Side-chain replacements in a nanobody against an XRE-family regulator

Target, an XRE-family transcriptional regulator from Conexibacter (possibly a single domain): MEHGVITITTADRLAFGRAVRELRGRRGMSLSELGRATLVHEGYLGAVERAEVEPTLRTMVRVAGGLGVPLSVLVERYETRRRAADGGGRDGGA

Starting nanobody: QVQLVESGGGLVQAGGSLRLSCAASESSSSISMMGWFRQAPGPEREFVATIRVSDGSTYYRNSVKGRFTISRDNAKNTVYLQMNNMKPEDTAVYYCAASLPRAYSYGEGKVYWGQGTQVTVSS

Predicted starting complex, target first:
Amino acid sequence: MEHGVITITTADRLAFGRAVRELRGRRGMSLSELGRATLVHEGYLGAVERAEVEPTLRTMVRVAGGLGVPLSVLVERYETRRRAADGGGRDGGA
Amino acid sequence: QVQLVESGGGLVQAGGSLRLSCAASESSSSISMMGWFRQAPGPEREFVATIRVSDGSTYYRNSVKGRFTISRDNAKNTVYLQMNNMKPEDTAVYYCAASLPRAYSYGEGKVYWGQGTQVTVSS
């Protein structure tokens, strides 16, 4: 077994990033606007959405606040996407 | 280290006006953006208005656009929130916030918060 297998960590980052992008999209917010609403650099928010970084709890709280939702809503979207990736293997599709 | 001191909160009748001030410490020369957030009863602190230090550009929550104005006095490192035509829904603790520098382009950045000032709008 090779140390440093990161497949599970990537799945978590992807599920979270897609949750953020979806909620931001539903509010009609650009990355720049979310950055202004959260005081988080828009480049960093983009990296979060693209699963290029692992967000801290602080980032998650700030993002939820900027989106105008409780953190529980953001976490619920992440969990739904993450569970689908774990248990719902895909037959014939993306 | 940035210290933020809010003032100007209080009780106002619906339709009235109130002006909040937030002074940043002299060690704040690296601030990139300042703004106001508010927390009504409930778990979340919501965005109200922000201003970018470098060019003075502003951004507002939709529900306050046209009623609230954020501005900044460069000489005093002070940001203001002029709140006009206030509504009971504006009742909240208002917090001043400042974000630090672009040197953390892939970090979340540091945000400093004031202690908050209560604003109450009676109907």

The site comprised a target helix bearing E33, R36 and A37, the loop from L39 to H41, and helical residues beyond it, including Y44, R58, T59 and R62. Initially, the binder's CDR2 met target E33 and R36, its CDR1 and framework lay against target L39, and its CDR3 reached from there toward the later helices. All structures and outcomes here are computational predictions, not experimental measurements.

Residues belong to the binder unless marked as the target's, and numbering is sequential along each chain, with no antibody scheme. Each candidate was made from, and compared with, the working design, the best up to that point.

Candidate 1. Y106F with V111A, both in CDR3, appeared highly detrimental to predicted binding. Y106 had only grazed target Y44, while V111 had rested on target L39 and R62. Without the hydroxyl and the valine's bulk, no reliable pose emerged, so neither replacement could be singled out. Both were discarded.

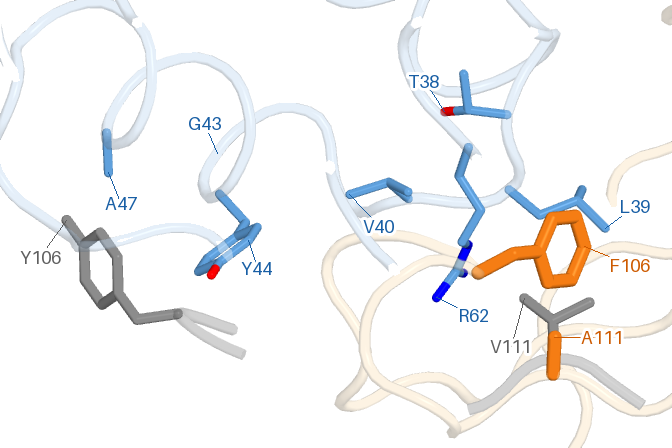
Y106F and V111A, laid onto the earlier design's pose near target L39, Y44 and R62, with old side chains gray, new ones orange and target residues blue. Dashes in these pictures mark polar contacts in a single prediction; only those that persist from model to model count as bonds in the text.

Candidate 2. Against the working design, S32D in CDR1 likely won on predicted binding. Neither serine nor aspartate touched the target consistently. Elsewhere, the backbones of S57 and L100 gained hydrogen bonds to target R36 and H41, respectively, and R102 settled against that histidine. The benefit was presumably indirect, perhaps through loop positioning. S32D was kept.

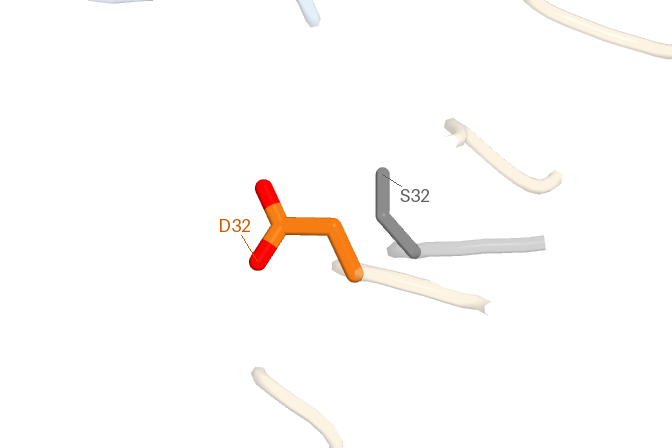
S32D, with no target residue near enough to be drawn.

Candidate 3. With S57N in CDR2, the binder was predicted to underperform the working design. Serine had hydrogen-bonded to target R36 through both backbone and side chain, whereas asparagine scarcely reached it. A compact hydroxyl probably suited the arginine's position better than a longer amide. S57 stayed.

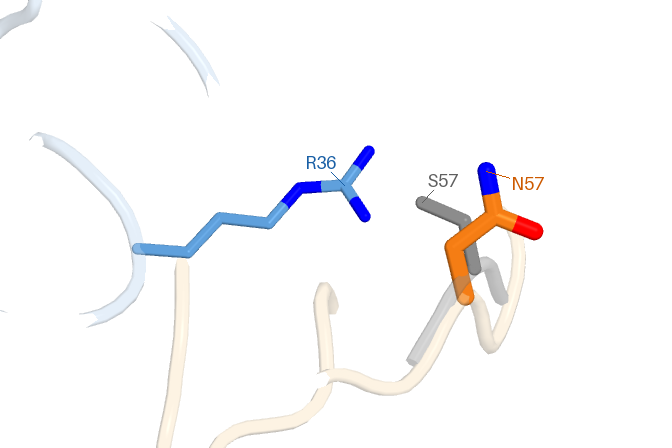
S57N beside target R36.

Candidate 4. S57Q with Y59N, both in CDR2, was computed to be strongly unfavorable for binding. The replacements removed the serine bonded to target R36 and the aromatic ring lying on target E33 and R36. No dependable pose remained to show which loss mattered more, and the pair was dropped.

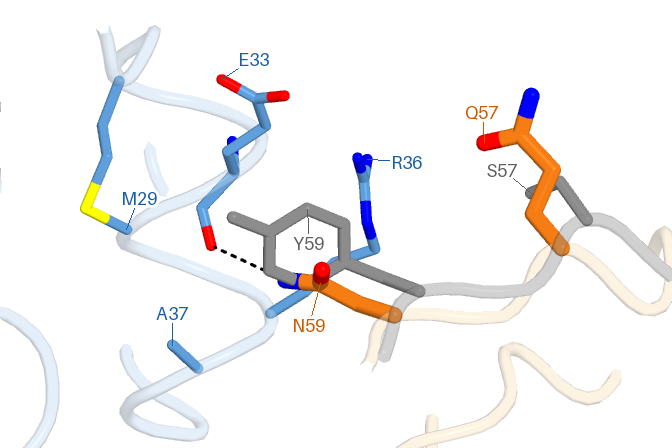
S57Q and Y59N with target M29, E33, R36 and A37.

Candidate 5. R102A in CDR3 left the binder about as potent as the working design in predicted binding. Alanine lay against target H41 just as arginine had, suggesting that this contact needed neither a long side chain nor a positive charge. With no clear gain, R102 remained.

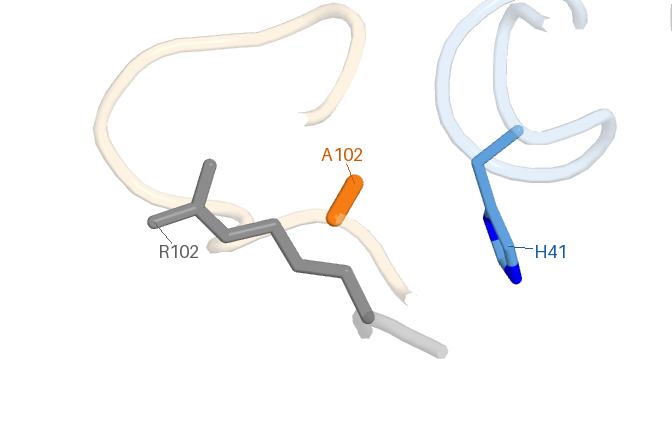
R102A beside target H41.

Candidate 6. For A97M with R102Q, both in CDR3, the prediction was a major setback. A97 had lightly touched target L39 and R102 had leaned on target H41, but the candidate could not be placed reliably. Since position 102 had tolerated alanine, crowding by methionine was the likelier, though unproven, cause. Neither was retained.

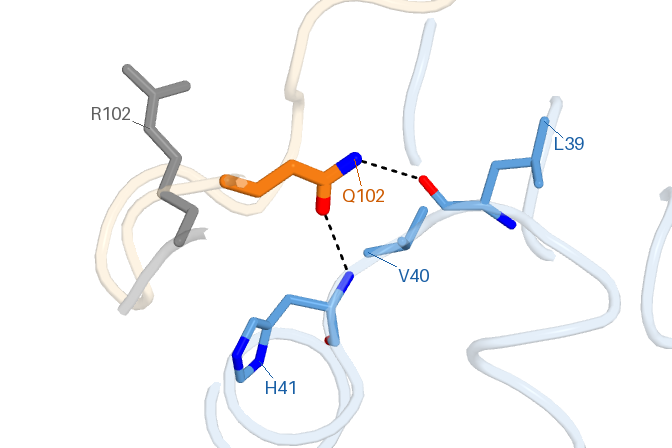
R102Q with target L39, V40 and H41.

Candidate 7. R52K with Y59T, both in CDR2, appeared detrimental to modelled binding. R52 had held a positive charge close to target R36, which lysine only brushed. Threonine kept tyrosine's contacts with target E33 and R36 and added a hydrogen bond to the latter. However, S57 lost its bonds to target R36, and L100 its bond to target H41. These losses may have outweighed the gain, and the pair was rejected.

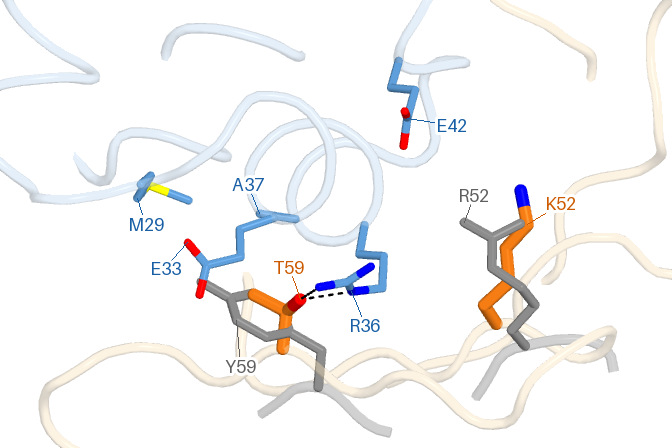
R52K and Y59T near target E33, R36 and E42.

Candidate 8. Against the working design, G107D in CDR3 likely came out ahead in predicted binding. Glycine had made only glancing contact with target H41 and Y44. The aspartate's backbone hydrogen-bonded to target H41, and neighboring Y106 came to rest on target A47 and V53. With no salt bridge from the new carboxylate, a better-seated loop was a plausible explanation. G107D joined S32D.

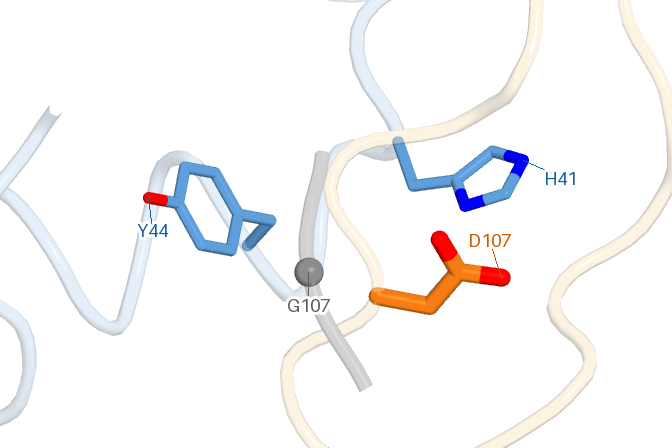
G107D with target H41 and Y44.

Candidate 9. With E108N in CDR3, the binder fell far below the working design in computed binding. Glutamate had formed salt bridges with target R58 and R62, a hydrogen bond to target T59 and a backbone-to-backbone bond with target H41. Asparagine retained only the packing on target Y44, and Y106 also lost its grip. The shorter, neutral side chain presumably could not satisfy the arginines. E108 stayed.

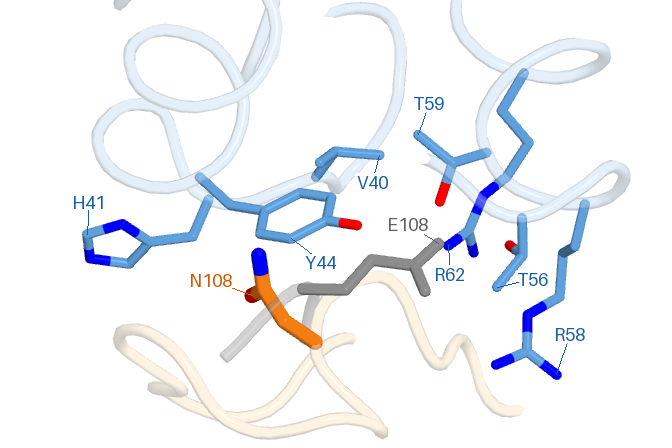
E108N among target H41, Y44, R58, T59 and R62.

Candidate 10. T58V in CDR2 had essentially no effect on predicted binding. Threonine and the similarly shaped valine each only skimmed target R36, so the hydroxyl seemed to contribute little. The working design was unchanged.

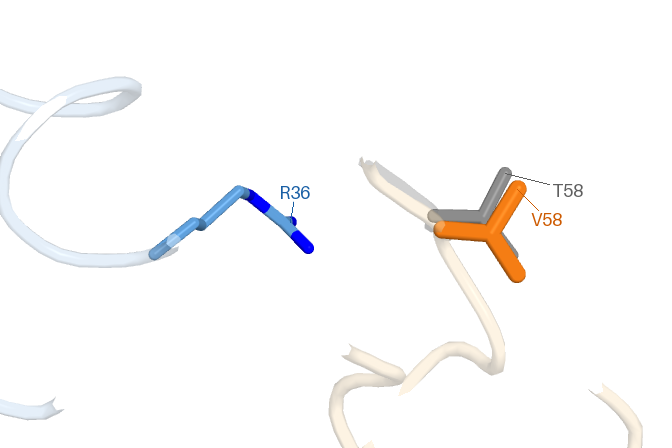
T58V beside target R36.

Candidate 11. R52K in CDR2 with S99L in CDR3 rendered the binder more potent than the working design in modelled binding. Lysine again barely met target R36, perhaps easing repulsion. Serine had touched target L39, while leucine covered both target L39 and H41, plausibly burying more nonpolar surface. E108 gained packing on target V40, although T50 and D107 lost hydrogen bonds to target R36 and H41, respectively. Neither replacement was tested alone, and both were carried forward.

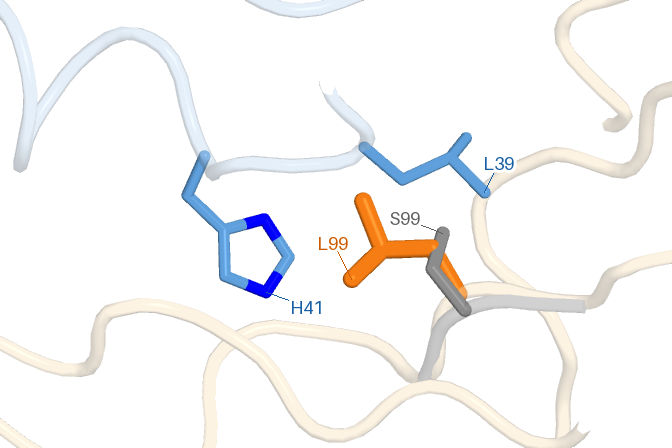
S99L with target L39 and H41.

Candidate 12. For E108W in CDR3, the prediction was a severe setback. Tryptophan lay on target H41, G43 and Y44, but gave up glutamate's salt bridges and hydrogen bonds. L100 and R102 also let go of target H41. As with asparagine, the missing carboxylate was a likely cause, for which aromatic bulk did not compensate. E108 was retained.

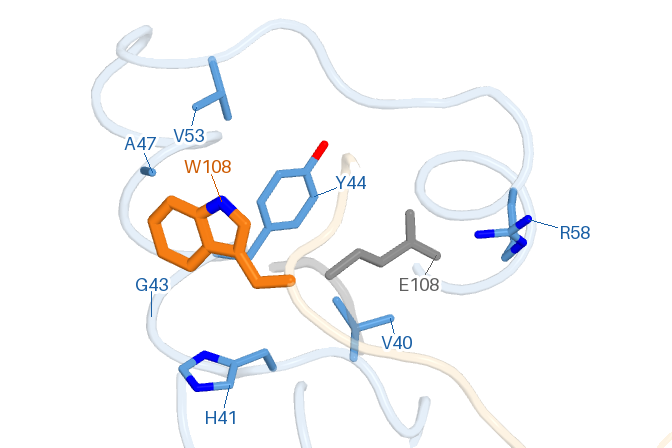
E108W near target H41, G43, Y44 and R58.

Candidate 13. L100E in CDR3 appeared very damaging to predicted binding. Leucine's backbone had hydrogen-bonded to target H41, whereas glutamate made no lasting contact. R102 also left that histidine, and a new salt bridge between K52 and target E42 brought no rescue. Because the original bond came from the backbone, leucine may have served mainly to shape the loop. It was kept.

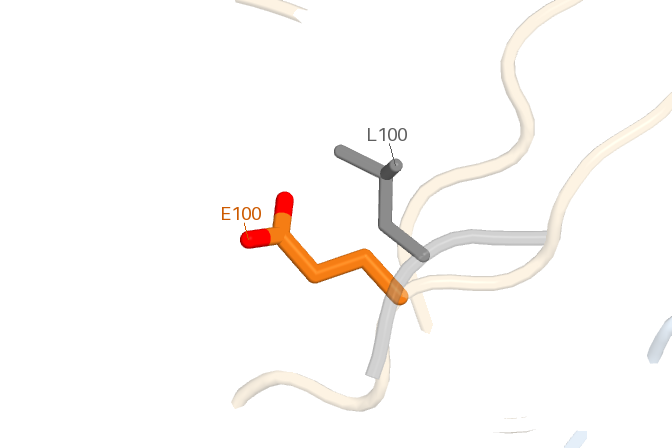
L100E, with no target residue within drawing range.

Candidate 14. Against the working design, T50Q with Y59H, both in CDR2, likely lost heavily on predicted binding. Glutamine pressed on target R36, which threonine had hardly touched, while histidine kept tyrosine's contact with that arginine but not with target E33. M33 packing and the S57 backbone bond to target R36 disappeared, as did F47 packing on target A37. Either replacement could have disturbed the fit along this helix, and neither was adopted.

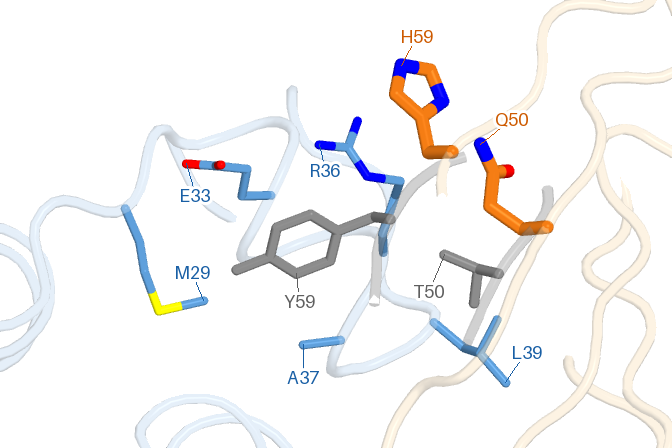
T50Q and Y59H with target E33, R36, A37 and L39.

Candidate 15. With T50V in CDR2 and L99T in CDR3, the binder was predicted to trail the working design badly. Valine turned threonine's faint contacts with target R36 and L39 into packing, but T99 kept only target L39, losing leucine's reach to target H41. Backbone bonds from S57 to target R36 and from R102 to target H41 vanished too. Poorer coverage of the histidine was a possible cause, though not isolated. Both were discarded.

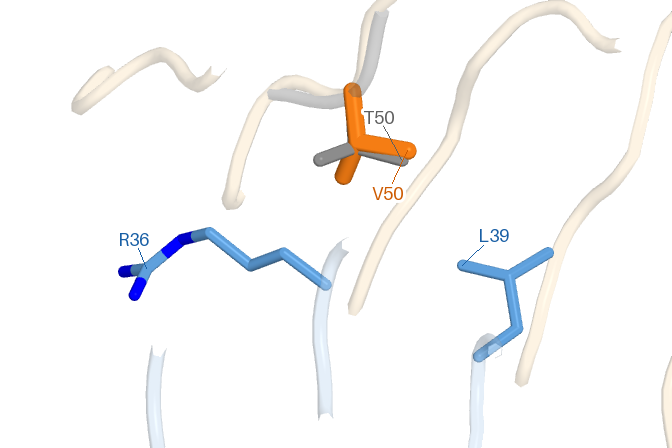
T50V with target R36 and L39.

Candidate 16. G109T in CDR3 was modelled as strongly unfavorable for binding. Glycine had sat lightly beside target H41 and R62. Threonine packed on target V40, while E108 lost its own packing there and its backbone bond with target H41, despite gaining a hydrogen bond to target T56. The branched side chain probably displaced its neighbor or restricted the loop's backbone. G109 stayed.

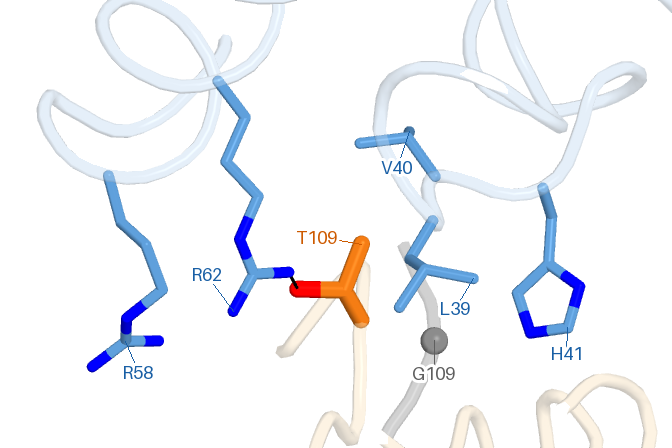
G109T near target V40, H41, R58 and R62.

The best design was candidate 11, carrying S32D, R52K, S99L and G107D. It had a confidently modelled interface and was predicted to bind far better than the starting nanobody.

Final sequence: QVQLVESGGGLVQAGGSLRLSCAASESSSSIDMMGWFRQAPGPEREFVATIKVSDGSTYYRNSVKGRFTISRDNAKNTVYLQMNNMKPEDTAVYYCAALLPRAYSYDEGKVYWGQGTQVTVSS

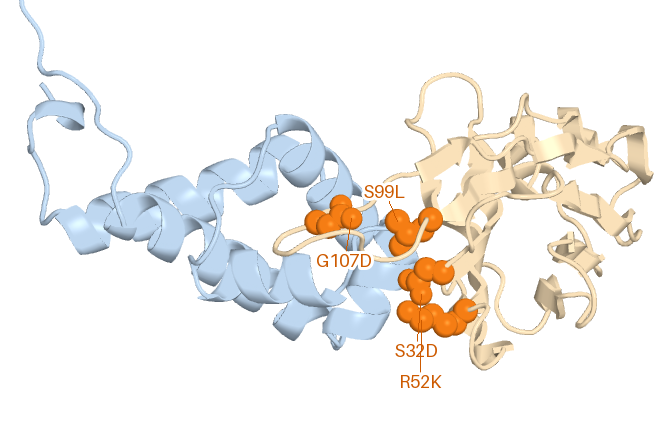
The final complex, with the target pale blue, the binder pale orange and side chains that differ from the start shown as orange spheres.

Against this target, the predictions favored a glutamate at binder position 108, pairing with target R58 and R62 and hydrogen-bonding to target T59. They favored nonpolar side chains around target L39, supplied by M33, F37, L99 and V111, and backbone bonds to target H41 from positions 100, 102 and 108. On the helix bearing target E33, R36 and A37, the preferred arrangement was a small hydroxyl at 57 with aromatic packing from Y59 and F47. Y106 covered target A47, E52 and V53, and aspartates at 32 and 107 seemed to help indirectly.

Positions 58 and 102 tolerated valine and alanine, respectively. The predictions argued against losing the carboxylate at 108, lengthening residue 57, placing an acid at 100 or adding a branched side chain at 109. Every candidate that replaced Y59 also fared worse, though always alongside another replacement.